Student: The target is a replication initiation protein from Enterobacteriaceae, possibly just one domain of it: MSDLIAYKSNALIEASYKLTLQEQRFLLVCISRLKSREDSPSPDEQKTMTITAAEFHDAFPDMGRQHAEARLKEAIDRLWDRSVIIKNEEKREEFRWVQYRAQYFKGEAKVDITFSDAIMPYLT

The starting design is a 66-residue minibinder: SRRAEIARRLRRAFHSLYIRQSANVTAQARRTGSRRLLRLARKLRRNYRRESRYFRRNGIRFRLAQ

Predicted structure:
């Protein structure tokens, strides 16, 4: 049991190392939202959130305010395409970082994201 | 302040993603003798150093567990 959990953690770490800078920063913002809810968890929500460009910029002000929306949308678009692969002697498993996303039209500078059930234990 | 709260949240997230995992991988490498896990632990430490410089520039400091 603990060896399997440690093995999955190592695969997640290797996958997170391959992320671009903006994907890593986006992931950090998402994790910071999850961690802030740990003390007062809502039953509906632990893995689902809305991230705004303003929030992303507040976390990483070096990016410039005018670029935050593009960086945010780029990060979730790239993360959407990524999977984590775990292989052992019995099987090869593959699961996504993200199981749901919403991208908004009409100039709204936000994205909705739901992390996969498989990845949530490693983000908390 | 808002910036101080953002810094606390990011510090916790960074610790979870990089610092805790580096310690776990290092302990696992020592237990198993795995060179692959040792290389992974070194990569995580490099990422920690790179990102901590960025966060320190923005007034955010990280503390290793223990």
């Amino acid at each position: 049991m603990s060896d399997l959990i440690a093995y999955k953690s190592n695969a997640l770490i290797e996958a997170s190392y391959k992320l671009t800078l903006q994907e890593q920063r986006f992931l950090l913002v998402c994790i910071s939202r999850l961690k802030s809810r740990e003390d007062s968890p809502s039953p509906d929500e632990q893995k689902t959130m809305t991230i705004t460009a303003a929030e992303f910029h507040d976390a990483f002000p070096d990016m410039g305010r005018q670029h935050a929306e593009a960086r945010l949308k780029e990060a979730i678009d790239r993360l959407w395409d990524r999977s984590v692969i775990i292989k052992n002697e019995e099987k090869r498993e593959e699961f996504r970082w993200v199981q749901y996303r919403a991208q908004y039209f009409k100039g709204e500078a936000k994205v909705d994201i739901t992390f996969s059930d498989a990845i949530m234990p490693y983000l908390t | 302040s808002r910036r101080a709260e953002i810094a606390r949240r990011l510090r916790r997230a960074f610790h979870s993603l990089y610092i805790r995992q580096s310690a776990n991988v290092t302990a696992q490498a020592r237990r198993t003798g795995s060179r692959r896990l040792l290389r992974l632990a070194r990569k995580l430490r490099r990422n920690y150093r790179r990102e901590s410089r960025y966060f320190r520039r923005n007034g955010i400091r990280f503390r290793l567990a223990q």

Where does it sit?

Tutor: Its two helices lie against a mostly helical surface that includes the target's I13, L28, I31 and F60, with charged E14 and R25 nearby. All structures here are computed, and each change in binding is a model's estimate, not a measurement.

Student: In the binder's second helix, L44 rests against target I13. Would L44S be a step backward?

Tutor: No, a predicted step forward, and it becomes the running best. Serine still touches I13, while binder Q21 gains target L12 and binder N24 reaches target I5 and S9. A smaller side chain may let the helices settle closer.

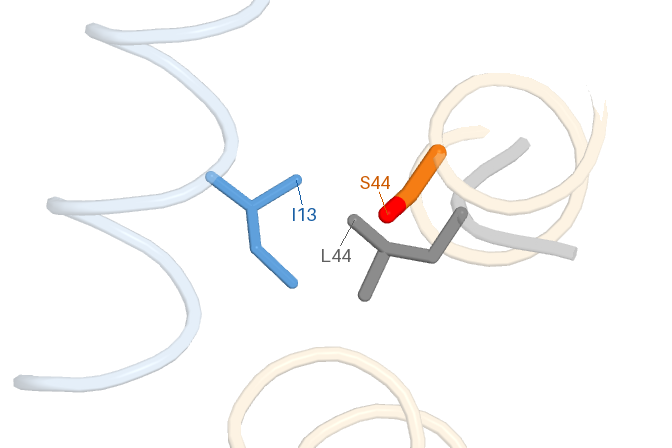
L44S beside target I13, with the old side chain gray, the new one orange and target residues blue. The close-ups each come from a single predicted structure, whose polar contacts are dashed; a bond that most other predictions lack is treated as absent in the text.

Student: Binder N24, in the first helix, now touches target I5 and hydrogen-bonds to S9. Would ordering N24I give me a better binder?

Tutor: No, a predicted equivalent, so N24 stays. Isoleucine only grazes those residues and cannot make that hydrogen bond, which suggests the bond is dispensable.

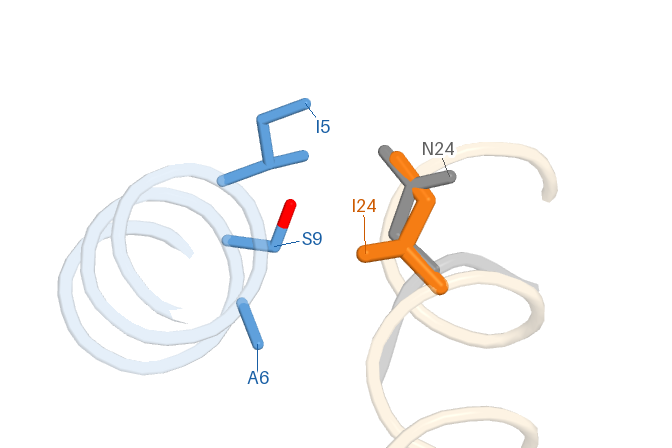
N24I with target I5, A6 and S9.

Student: Binder L17, midway along the first helix, nestles against target L27, L28 and I31. Is the L17G mutant stronger or weaker than the running best?

Tutor: Far weaker in the prediction, with no reliable placement on the target. Glycine removes the side chain covering that hydrophobic patch and tends to loosen helices; either could explain it.

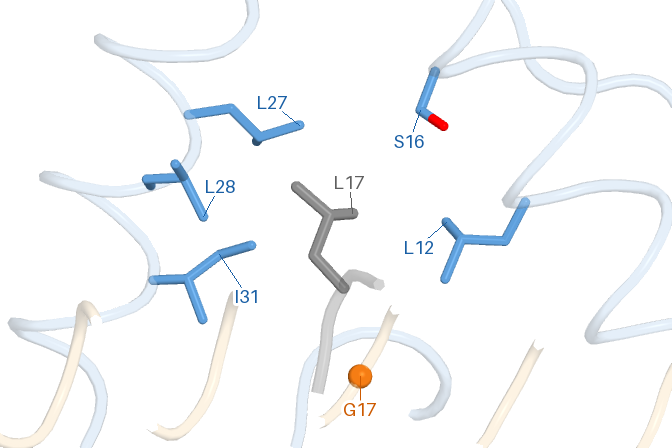
L17G overlaid on the earlier design's pose, with target L27, L28 and I31.

Student: Binder F55, in the second helix, leans on target L28 and F60. Should F55I be considered a downgrade?

Tutor: No, essentially a lateral move in the model, and F55 stays. Isoleucine makes no lasting contact, but binder L10 picks up target F60 and binder F62 picks up L28, perhaps compensating.

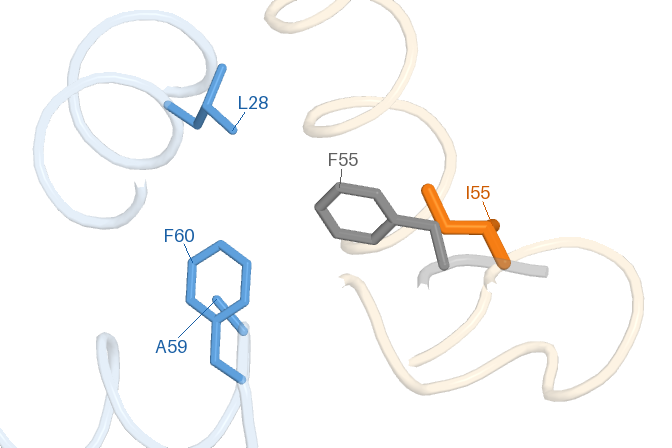
F55I with target L28, A59 and F60.

Student: Binder L10, early in the first helix, contacts target L28 and A59. Would L10F be a step backward?

Tutor: Yes, predicted binding worsens, and the model has no trustworthy arrangement for the pair. Phenylalanine is also hydrophobic, so its bulkier, rigid ring is the likelier problem.

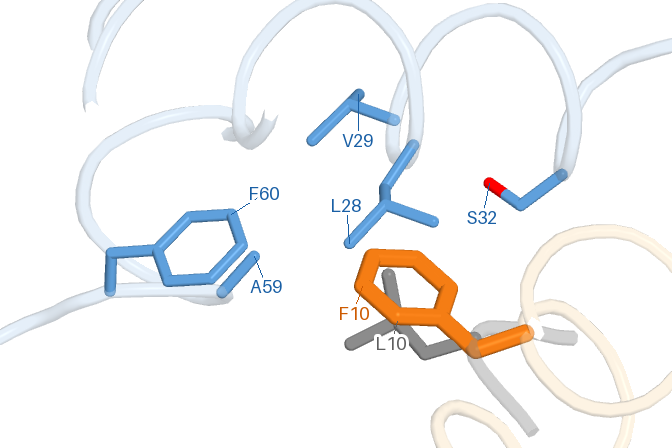
L10F with target L28, A59 and F60.

Student: Take L10Y at that same spot, with R2K and R20D. Binder R2 brushes target D58, and R20 brushes target Y122 and T124. Would ordering this give me a better binder?

Tutor: No, a far worse one by prediction, with no dependable pose. Another ring at position 10 fits the crowding idea, but R20D also reverses a charge, and no single edit can be blamed.

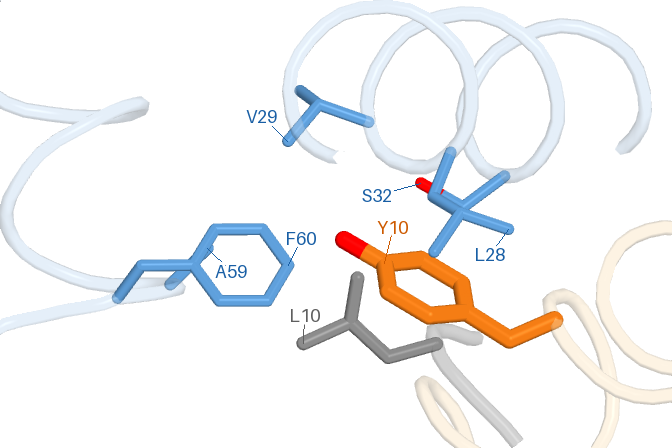
L10Y with target L28, A59 and F60.

Student: Binder F14, in the first helix, only skims target L28. Is F14L stronger or weaker than the running best?

Tutor: Stronger, the model predicts, so we carry it forward. Leucine sits properly against L28, although binder L10 and F55 lose their contact with that residue. A branched, more flexible side chain probably fits here better than a flat ring.

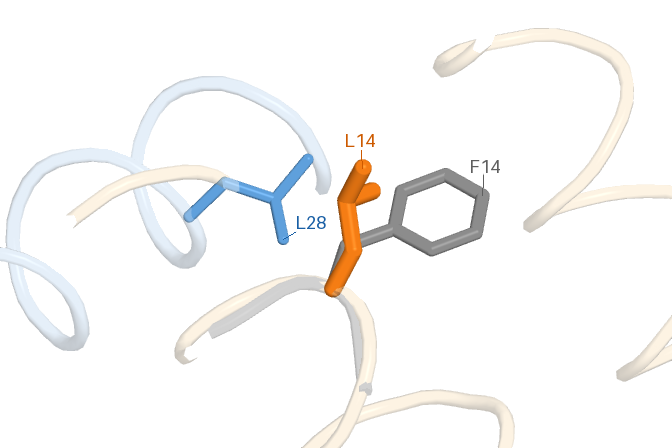
F14L beside target L28.

Student: Binder L40, in the second helix, lies against target I13 and E14. Should L40Y count as a downgrade?

Tutor: Yes, a large predicted downgrade, and the binder's placement becomes uncertain. Tyrosine may be too long to fit against that target helix.

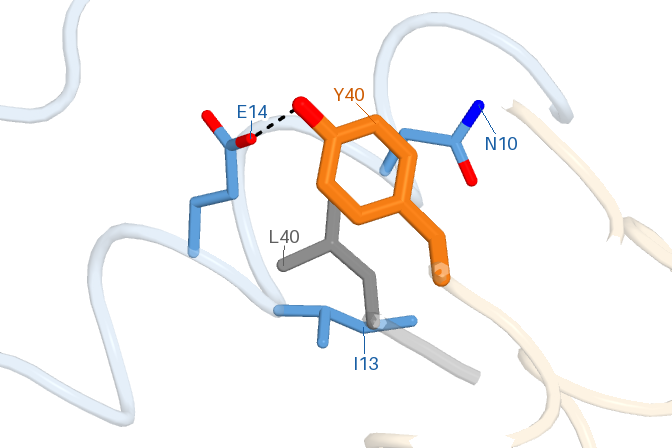
L40Y with target N10, I13 and E14.

Student: In the first helix, binder S16 hydrogen-bonds to the backbone of target L123, and V25 touches target S9, N10 and I13. Would S16V with V25A be a step backward?

Tutor: No, a computed step forward, and both edits are kept. V16 trades the hydrogen bond for hydrophobic contact with target I31 and L123. A25 keeps I13 and forms a backbone hydrogen bond to target N10. Either edit could be responsible.

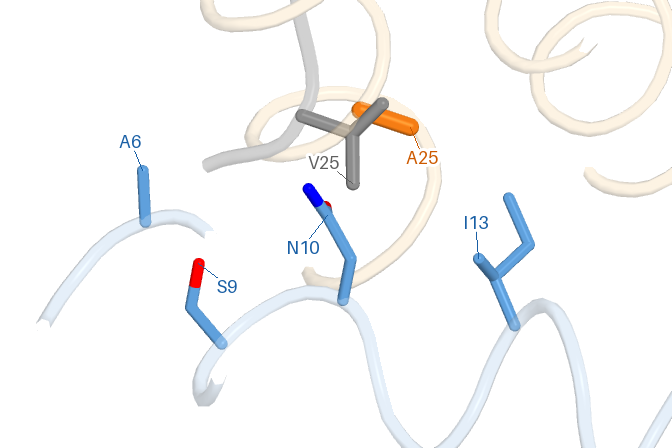
V25A with target S9, N10 and I13.

Student: Then consider V16S, reversing only the edit that sits against target I31 and L123. Would ordering it give me a better binder?

Tutor: No, a much worse one in the model, so valine stays. Serine recovers its bond to the L123 backbone but gives up the packing. With A25 present, covering those nonpolar side chains appears worth much more than that hydrogen bond.

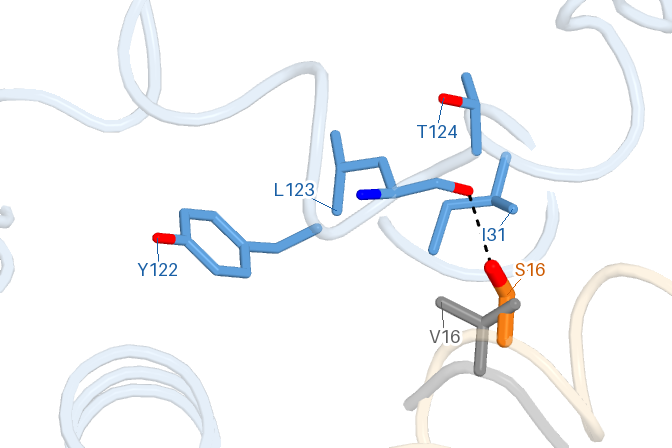
V16S with target I31, Y122, L123 and T124.

Student: In the first helix, binder Q21 contacts target L12 and I13, and R31 forms a salt bridge with target D3. Is Q21H with R31L stronger or weaker?

Tutor: Neither, it is predicted about on par, and we keep neither edit. Histidine adds contact with target S9 and Y122, while L31 has no persistent partner. Gains and losses may cancel, or both may be minor.

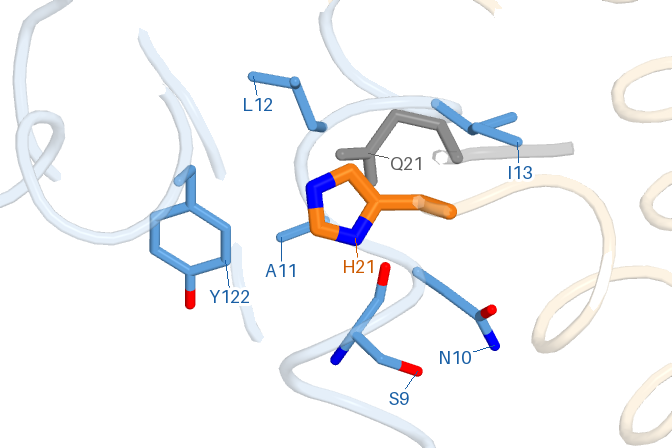
Q21H with target S9, L12, I13 and Y122.

Student: Binder Y54 lies along the target's F60, P61 and D62, hydrogen-bonding to D62 and its backbone. Neighboring binder F55 touches F60. Should Y54Q with F55Y be considered a downgrade?

Tutor: Yes, a predicted downgrade. Both new side chains make only glancing contact, and the D62 bonds vanish. Since position 55 tolerated isoleucine, I suspect the loss of Y54, though this pair cannot prove it.

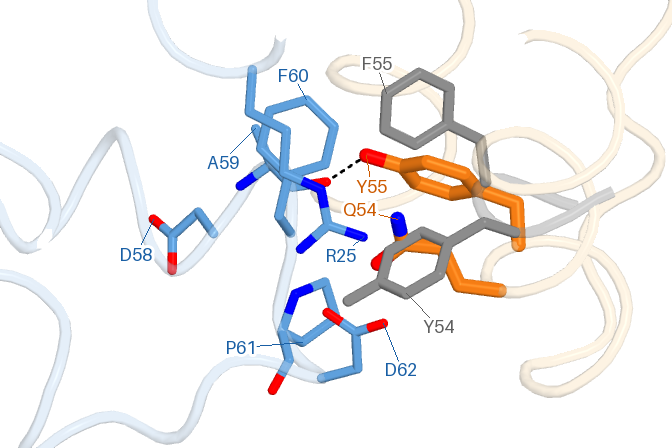
Y54Q and F55Y with target R25, A59, F60, P61 and D62.

Student: Binder A13 is tucked against target L28, I31 and S32. Binder Q28 touches target Y7 and hydrogen-bonds to N10, and binder R50 sits near target R25, a like charge. Would A13F, Q28F and R50W together be a step backward?

Tutor: Yes, predicted binding worsens sharply, and no convincing pose emerges. A ring in alanine's snug space is a plausible cause, but the other edits add bulk too, and Q28F removes a hydrogen-bonding group.

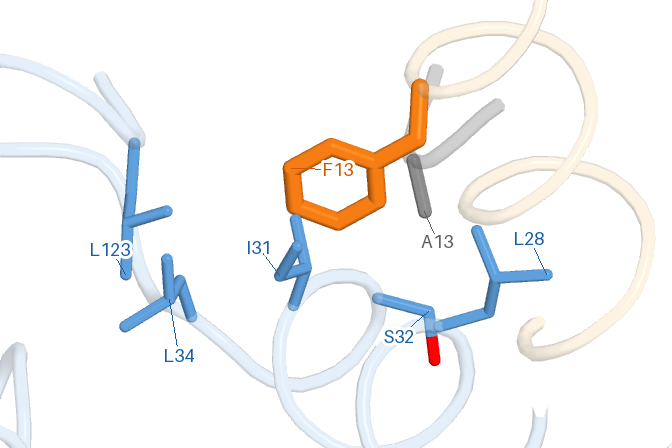
A13F overlaid on the earlier design's pose, with target L28, I31 and S32.

Student: Binder R12 only grazes target I31, L123 and T124. Binder Q21 still touches target L12 and I13, and Q28 touches target Y7 and bonds to N10. Would ordering R12Y, Q21P and Q28N give me a better binder?

Tutor: Yes, a better one by prediction, and all three carry forward. Y12 lies against target I31 and K35 and hydrogen-bonds to the L123 backbone. P21 retains L12 and I13, though proline usually strains a helix, and N28 retains the N10 bond. Tyrosine's new contacts are a tempting explanation, but its contribution is not isolated.

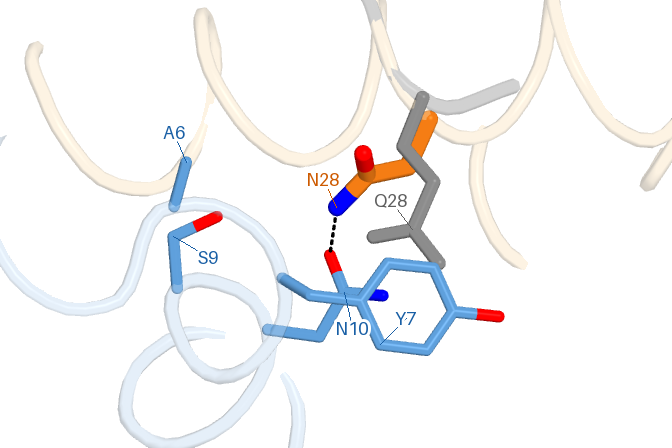
Q28N with target Y7, S9 and N10.

Student: Binder S44 now has only faint contact with target I13. Is S44A stronger or weaker than the running best?

Tutor: Neither, about level in the model, so serine stays. Alanine's contact is equally faint. The earlier gain therefore probably came from shedding leucine's bulk rather than adding a hydroxyl.

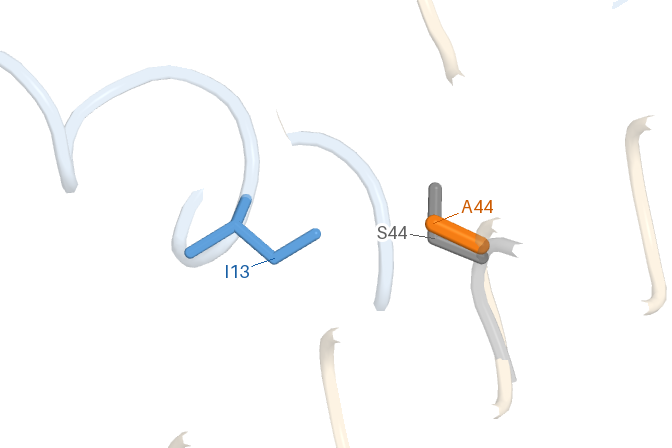
S44A beside target I13.

Student: In the second helix, binder R50 is still near target R25, while E51 touches R25 and forms a salt bridge with it. Should R50M with E51R be considered a downgrade?

Tutor: No, a predicted lateral move, and neither is kept. M50 has no stable contact, and R51 rests on target L28. Removing a repulsion may offset losing the salt bridge.

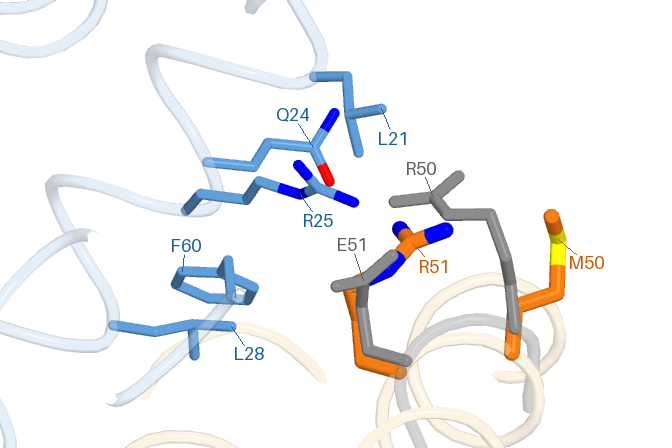
R50M and E51R with target R25 and L28.

Student: Which design comes out best overall?

Tutor: The one carrying R12Y, F14L, S16V, Q21P, V25A, Q28N and L44S. It is predicted to bind far better than the start, with a confidently modelled interface: SRRAEIARRLRYALHVLYIRPSANATANARRTGSRRLLRLARKSRRNYRRESRYFRRNGIRFRLAQ

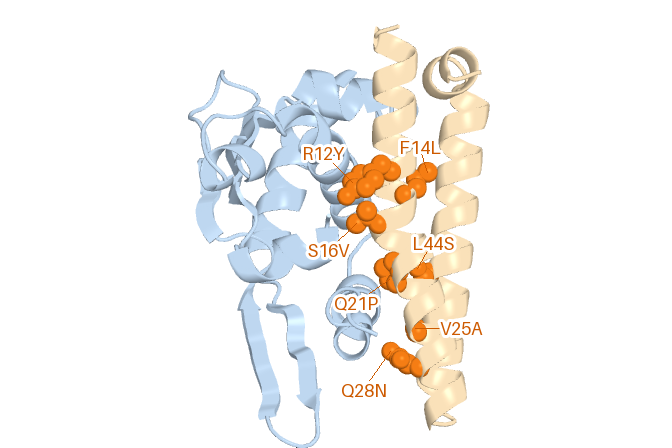
The final complex, with the target pale blue, the binder pale orange and side chains that differ from the start as orange spheres.

Student: So what does this target want from a binder?

Tutor: The predictions favor compact hydrophobic side chains over the target's L27, L28, I31 and L123. Binder L14, V16 and L17 supply them, each supported by a single-edit comparison, with small A13 alongside. Near target I13, they favor leucine over tyrosine at binder position 40, and serine or alanine at 44.

Around that core, the favored design uses tyrosines that both pack and hydrogen-bond: Y12 by target I31 and L123, and Y54 along target F60 to D62. Binder N28 supplies an amide for target N10. The evidence for these comes from combined edits, so it is less certain. Binder positions 24 and 55 tolerate isoleucine without gain.

The predictions argue against glycine at binder position 17, serine at 16, and aromatic rings at 10, 14, 40 and possibly 13. In the core, close fit appears to count for more than size.